# Mutating a nanobody against a DUF4352 domain-containing protein

The target, a DUF4352 domain-containing protein from Geodermatophilus: MGDYQVSVDAVQLDGNAAVAAANEFNEAPTGQHVIAQLTVTYTGAEEGTPGWDLSAVFHGTDARQYSDADCMTALADDAMEAPTLNPGGSDTFQFCMDVPPSAIPGGQLSVEPTMSFEDERVYYAVQ

The starting nanobody, numbered sequentially along its chain: QVKLQESGGGLVQPGGSLRLSCASSVPTFTYYLSGWYRQAPGKQRELVAGIMHNGRTEYADSVKGRFTISRDDAKNTVFLQMNSLTTEDTAVYYCNALVKVNGRKVEYWGQGTQVTVSS

Predicted structure:
């Protein structure tokens, strides 16, 4: 998937308590926080910034997409704080998405390169 | 508030050329990445070309060798040079930028410019 091997380690469908605990200044979600934990290995030639190079999207059962870019929170292992990786480097970090609770059961998580010219989107079942 | 404004679209014959410009209200050196997308009637918007903060460029297979993306930070402008145009290139072209704001990803879009390749 782009210059990364990606594993989705966990998806927390109700992450509100974890987000609130991660930082006292986090605001409540418009819907409900969904937290995806990823482990990635950079396979490119130079260097990778995986929190920027990758995007996570929750596909709700309401046929709408909820991007990590729209979740304005600081997580315990926030993707935006993930280190720059040299070739072969690995890191584990979290993305959040803000999803209406009614759209969560039966939804899917996808991960893709932030700049993608091919359908490199990979879907994961979340249950 | 970031504003992106496309220009340079228009009507052109097959085999002709156009150069699109995307003027930015903020310094383009602050971009993580910038790109050009296009949307033909009844189709999904698709990425055509991208340029990253380190200068790396990427192109859709359908435009490789014909299109060139570039960034001029002195002019705060991203360009798309389009050569050897075909009727399949007819679309509204949008510029896009991904900018780091307060440690978060923020995506901005222009309003679009029409490119029509008429046989």
């Amino acid at each position: 998937m782009g210059d990364y091997q990606v594993s989705v380690d966990a998806v927390q469908l109700d992450g509100n308590a974890a987000v609130a605990a991660a930082n006292e200044f986090n605001e409540a979600p418009t819907g409900q926080h969904v937290i995806a934990q990823l482990t990635v290995t950079y396979t490119g030639a130079e260097e990778g910034t995986p929190g920027w190079d990758l995007s996570a999207v929750f596909h709700g059962t309401d046929a709408r997409q909820y991007s990590d870019a729209d979740c304005m929170t600081a997580l315990a292992d926030d993707a935006m704080e993930a280190p720059t990786l040299n070739p072969g480097g690995s890191d584990t970090f979290q993305f959040c998405m803000d999803v209406p609770p009614s759209a969560i059961p039966g939804g899917q998580l996808s991960v893709e390169p932030t700049m993608s010219f091919e359908d490199e989107r990979v879907y994961y079942a979340v249950q | 508030q970031v504003k992106l404004q496309e220009s340079g679209g228009g009507l052109v014959q097959p085999g002709g050329s156009l150069r699109l410009s995307c003027a930015s209200s903020v310094p383009t050196f602050t971009y993580y990445l910038s790109g050009w997308y296009r949307q033909a009637p009844g189709k999904q918007r698709e990425l055509v070309a991208g340029i990253m903060h380190n200068g790396r460029t990427e192109y859709a297979d359908s435009v490789k060798g014909r299109f060139t993306i570039s960034r001029d930070d002195a002019k705060n402008t991203v360009f798309l040079q389009m050569n050897s145009l075909t009727t399949e290139d007819t679309a509204v072209y949008y510029c896009n930028a991904l900018v780091k704001v307060n440690g978060r990803k923020v995506e901005y879009w222009g309003q679009g410019t029409q490119v029509t390749v008429s046989s």

Every structure and change in binding described here is a computed prediction, not a measurement.

## Trial 1. Y32→T + Y59→W + K100→R

In the presence of Y32→T + Y59→W + K100→R, predicted binding is diminished, and the starting nanobody remains the parent sequence. Before mutation, binder Y32 in CDR1 lies against target W52 and hydrogen-bonds to target D53. Binder K100 in CDR3 meets the same tryptophan, while Y59 in CDR2 grazes target F117. The variant cannot be placed reliably. Threonine may be too short to replace the tyrosine, but the three effects cannot be separated.

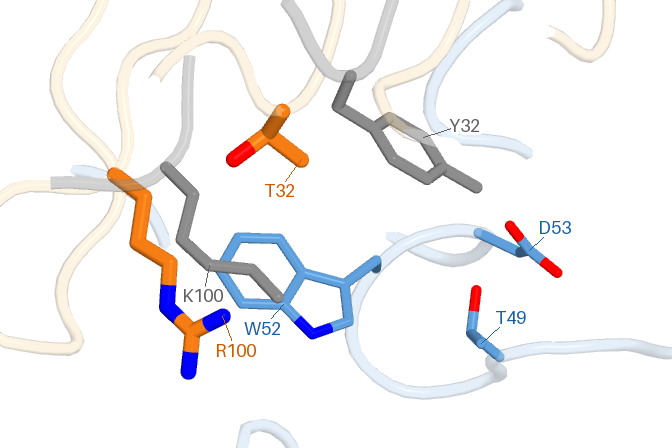
Y32→T + K100→R near target T49, W52 and D53, with old side chains gray, new ones orange and target residues blue. In every panel, a dashed line is a polar contact in that particular model; the text counts only contacts that most of the models share.

## Trial 2. Y32→S + R104→W + K105→S

With Y32→S + R104→W + K105→S, modelled target engagement is reduced, and the parent sequence stays. Its CDR3 residue K105 hydrogen-bonds to the backbone of target G51 and L54, forms a salt bridge with D68, and rests against W52, A69 and M80. Binder R104 contacts target M72 and hydrogen-bonds to the T73 backbone. No dependable complex emerges for the variant, plausibly in part because serine lacks both the reach and the charge of lysine.

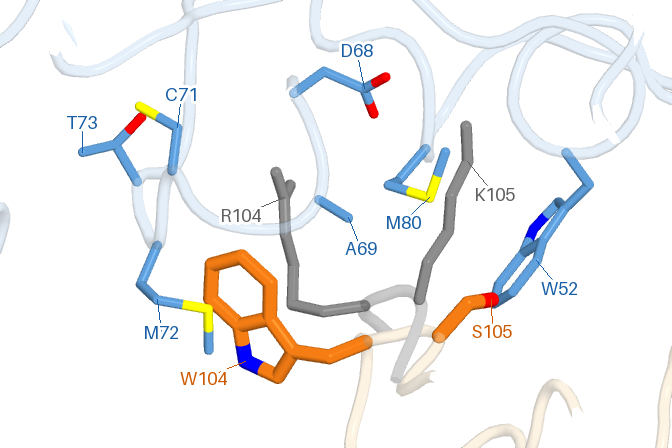
K105→S + R104→W, superimposed on the parent complex, near target W52, D68, M72, T73 and M80.

## Trial 3. L33→I + G103→K

The effect of L33→I + G103→K on predicted binding is neutral, and neither mutation is kept. In CDR1, isoleucine sits against target T114 and M115, which leucine only brushes. In CDR3, lysine forms a salt bridge with target E81, where glycine skims target W52 and M80. The added contacts bring no evident gain, perhaps because ordering and desolvating a lysine offsets its attraction.

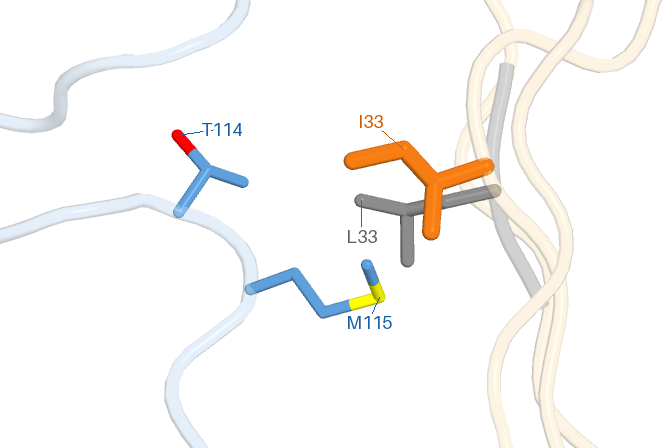
L33→I beside target T114 and M115.

## Trial 4. Y32→W + K100→I

If Y32→W + K100→I is introduced, the parent sequence is expected to remain the better binder, so it is retained. Both original residues contact target W52, and the variant has no trustworthy placement. Tryptophan preserves aromatic character but adds bulk and lacks the tyrosine hydroxyl, a likely partner for target D53. The branched isoleucine could also fit poorly.

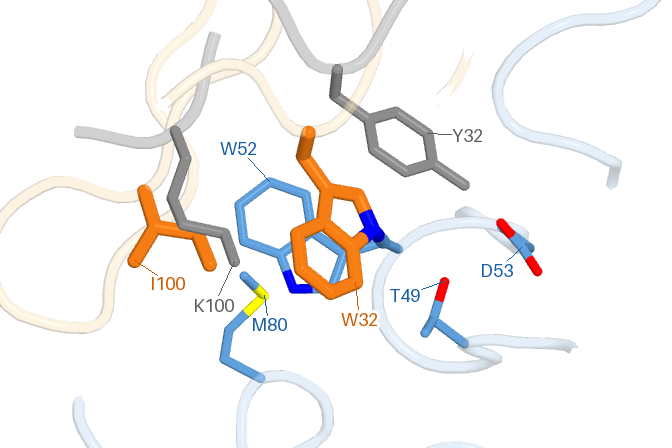
Y32→W + K100→I near target T49, W52, D53 and M80.

## Trial 5. K100→G

In the presence of K100→G, predicted binding is enhanced, and the variant becomes the parent sequence. Lysine lies against target W52, whereas glycine hardly reaches it, so contacts alone do not explain the gain. A long, charged side chain may cost more here than its packing returns, or glycine may let CDR3 settle more comfortably.

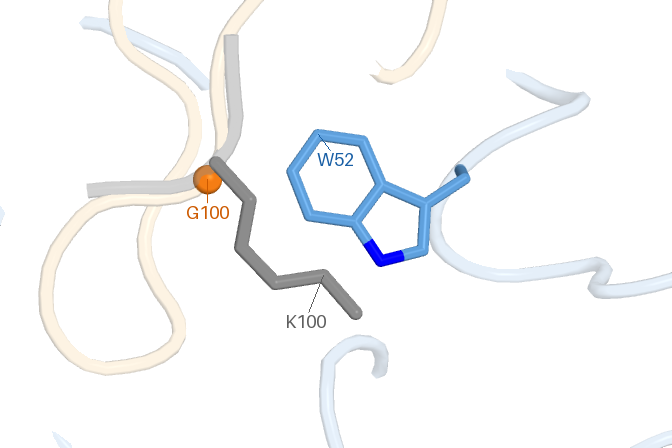
K100→G beside target W52.

## Trial 6. M52→L + V99→L

With M52→L + V99→L, computed target engagement improves, and both mutations are carried forward. Binder position 52 in CDR2 contacts target M115 before and after, while binder position 99 in CDR3 stays at the fringe of target W52. These unchanged contacts leave the result unexplained. Leucine is less flexible than methionine and might offer a hydrophobic surface at a lower entropic cost, but neither mutation is tested alone.

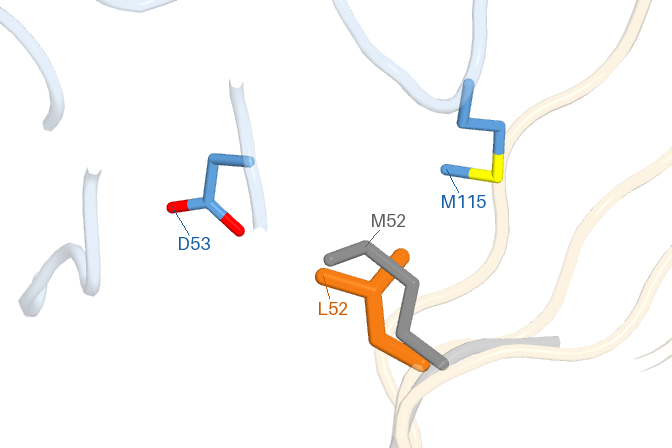
M52→L near target D53 and M115.

## Trial 7. L98→V + K105→N

The effect of L98→V + K105→N on predicted binding is strongly negative, and the pair is discarded. In the parent sequence, CDR3 residues L98 and K105 both contact target W52, and K105 maintains its backbone hydrogen bonds and its salt bridge to target D68. The variant's binding mode is uncertain. Both replacements are shorter, and neutral asparagine cannot form that salt bridge, which suggests the loss of an anchor.

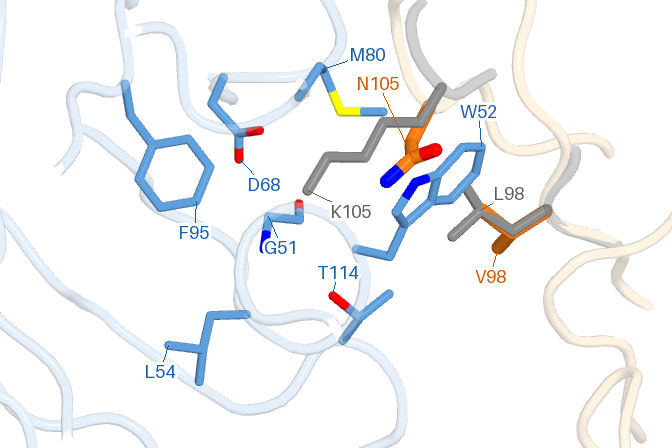
K105→N + L98→V, superimposed on the parent complex, near target G51, W52, L54, D68 and M80.

## Trial 8. E107→L

If E107→L is introduced, the variant is expected to roughly match the parent sequence, which stays in place. Neither side chain at this CDR3 position makes a lasting contact with the target. Elsewhere, binder Y32 gains contact with target T49 and binder E58 loses contact with target M115. Exchanging charge for hydrophobicity seems to matter little at a position that does not engage the surface.

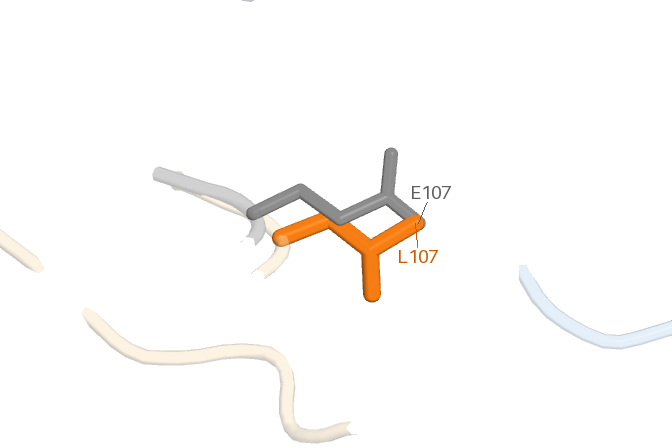
E107→L, with no target residue near enough to be drawn.

## Trial 9. Y32→F + L99→Y + G103→F

In the presence of Y32→F + L99→Y + G103→F, predicted binding is greatly diminished, and none is adopted. In the parent complex, binder Y32 hydrogen-bonds to target T49 and D53, bonds that a phenylalanine side chain cannot make. Binder L99 and G103 only graze target W52 and M80, respectively, and aromatic rings there might crowd or reshape CDR3. Without a reliable model of the variant complex, both explanations remain open.

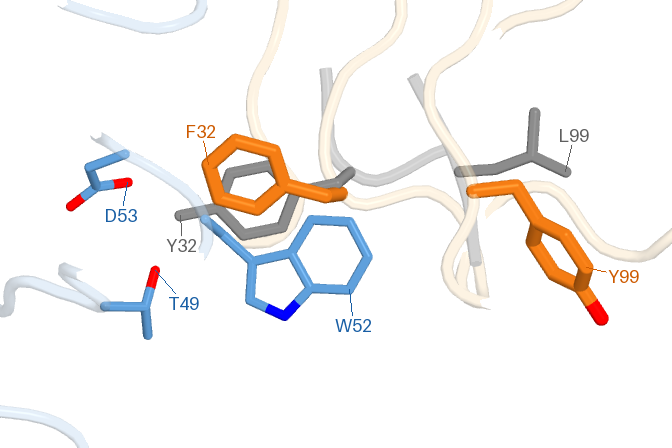
Y32→F + L99→Y near target T49, W52 and D53.

## Trial 10. S34→G + G100→A

With S34→G + G100→A, modelled target engagement improves, giving a new parent sequence. Alanine restores packing against target W52 with a single methyl group, without the length or charge of the original lysine. Binder position 34 in CDR1 has no persistent target contact in either form, though glycine could act through the backbone. Binder L33 also gains contact with target M115, and binder K105 with target A69. Either mutation may contribute.

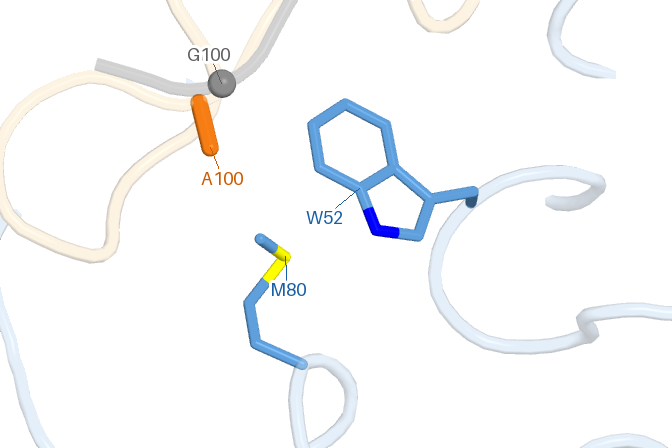
G100→A near target W52 and M80.

## Trial 11. H53→I + N102→S

The effect of H53→I + N102→S on predicted binding is negative, so the parent sequence stands. Binder H53 in CDR2 brushes target T49, while isoleucine holds no stable contact. Binder position 102 in CDR3 has none before or after. So small a difference in contacts hardly explains the loss, which may instead reflect loop conformation.

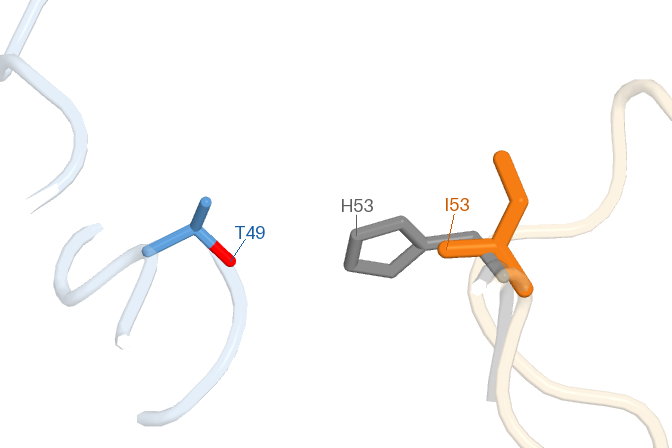
H53→I near target T49.

## Trial 12. E58→L + L98→Y

If E58→L + L98→Y is introduced, the parent sequence is expected to be by far the better binder, and it is kept. Binder E58 in CDR2 lies against target M115 and F117, but leucine retains only F117. Binder position 98 exchanges target W52 for T114. Binder Y32 and L33 gain contacts with target T49 and T114, respectively, while binder L52 loses target M115 and binder K105 loses target A69. The larger tyrosine may be shifting the interface, although its role is not isolated.

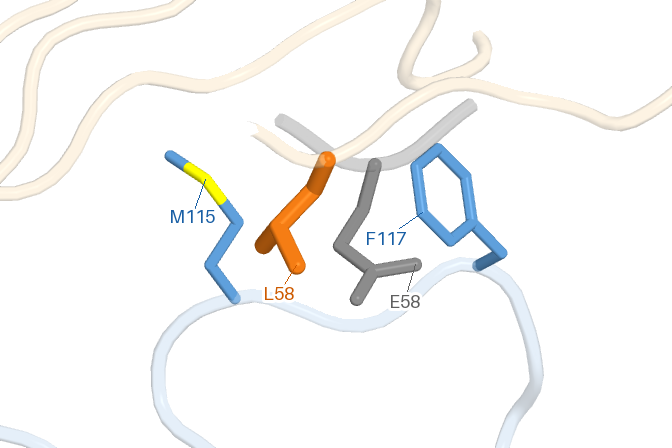
E58→L beside target M115 and F117.

## Trial 13. E58→G + R104→I + V106→A

In the presence of E58→G + R104→I + V106→A, predicted binding is enhanced, and all three enter the parent sequence. Binder I104 contacts target M72 and T73, where arginine meets only M72, and binder A106 reaches M72, where valine has no steady partner. Compact nonpolar groups plausibly suit this methionine.

Binder G58 only skims target M115 and F117. Binder R56 loses its salt bridge to target D3, and binder A60 its contact with target F117. Meanwhile, binder Y32 gains target T114, and binder E107 approaches the like-charged target D70. Closer CDR3 packing may outweigh the costs of this rearrangement.

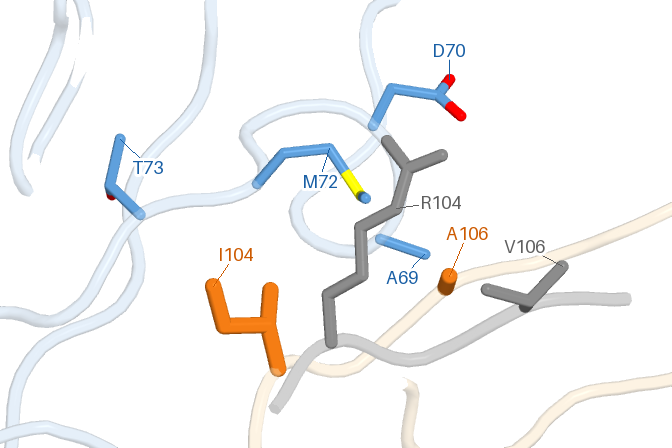
R104→I + V106→A near target A69, D70, M72 and T73.

## Trial 14. G58→F + A100→W

With G58→F + A100→W, computed target engagement is sharply reduced, and the parent sequence is unchanged. Binder G58 lies at the edge of target M115 and F117, and binder A100 already touches target W52. The variant finds no convincing position on the target, probably because one or both of the large rings exceed the available space.

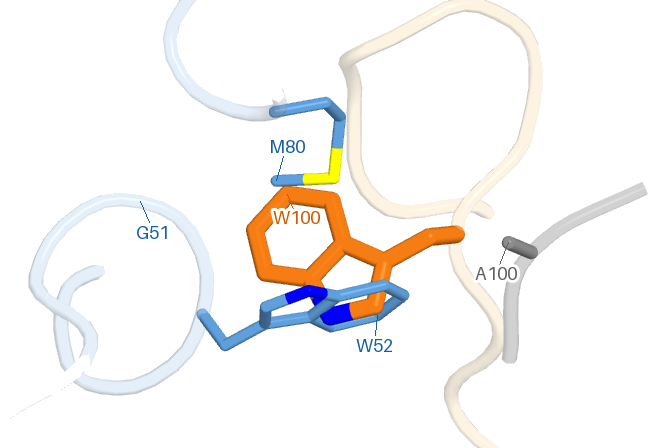
A100→W, superimposed on the parent complex, near target G51, W52 and M80.

## Trial 15. G58→M + Y59→P

The effect of G58→M + Y59→P on predicted binding is strongly negative, and both are dropped. The original residues make only glancing contact around target F117, and the variant cannot be placed with confidence. Losing such light contacts explains little. Proline may distort the binder's backbone, since it restricts rotation and lacks an amide hydrogen, while methionine may add unwelcome bulk.

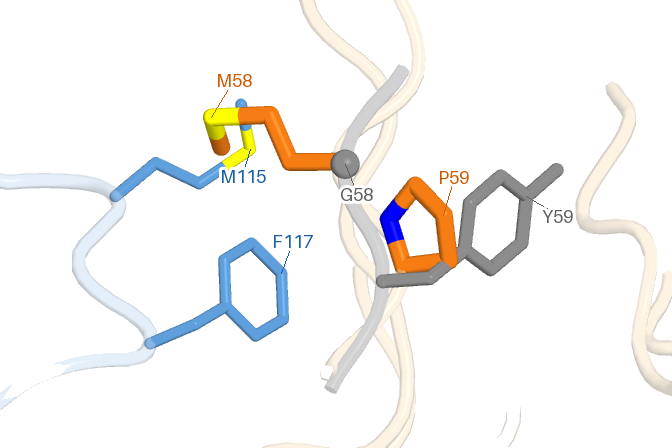
G58→M + Y59→P, superimposed on the parent complex, near target M115 and F117.

## Trial 16. Y32→F + G50→R + L99→F

If Y32→F + G50→R + L99→F is introduced, the parent sequence is expected to remain much the better binder, so it is retained. Binder F32 still meets target W52 but loses the hydrogen bond to D53 and the contact with T114. In CDR2, R50 hydrogen-bonds to the target T114 backbone and rests against F117, where glycine makes only faint contact. Binder position 99 stays marginal to target W52. The new contacts may fail to repay the lost hydroxyl or the cost of accommodating arginine.

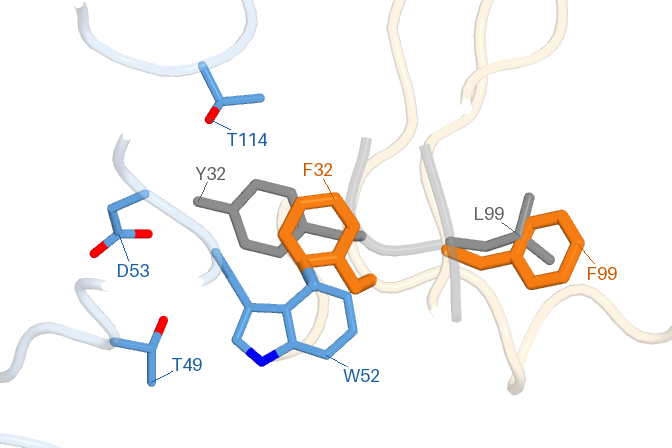
Y32→F + L99→F near target T49, W52, D53 and T114.

## The resulting design

The best design arises in trial 13 and carries S34→G + M52→L + E58→G + V99→L + K100→A + R104→I + V106→A. It is predicted to bind far better than the starting nanobody, with moderate confidence in the modelled interface.

Its sequence: QVKLQESGGGLVQPGGSLRLSCASSVPTFTYYLGGWYRQAPGKQRELVAGILHNGRTGYADSVKGRFTISRDDAKNTVFLQMNSLTTEDTAVYYCNALLAVNGIKAEYWGQGTQVTVSS

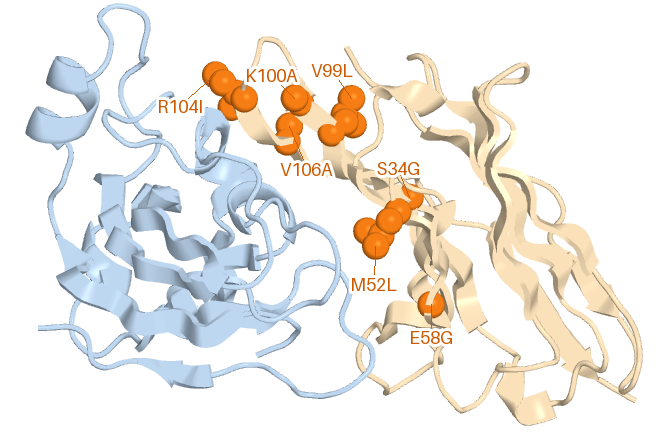
The whole final complex, with the target pale blue, the binder pale orange and side chains that differ from the start as orange spheres.

## What this target wants from a binder

The predictions favor a binder that surrounds target W52 with Y32, L98, A100 and K105. Tyrosine at 32 combines ring packing with a hydrogen bond to target D53, and lysine at 105 reaches both the target backbone and D68. Every variant replacing binder Y32, L98 or K105 fares worse, although each also carries other mutations. Binder position 100 favors glycine or alanine, and the advantage of glycine over lysine is the only gain traced to a single mutation.

Around this center, the predictions favor modest nonpolar side chains: binder I104 and A106 against target M72, binder L33 and L52 against target M115, and framework L47 against target F117. On the evidence of combined mutations, they discourage aromatic rings at binder positions 98 to 100, large hydrophobic residues at 58 and proline at 59. An added salt bridge or hydrogen bond does not assure better predicted binding, and a smaller side chain can serve better than one that makes more contact.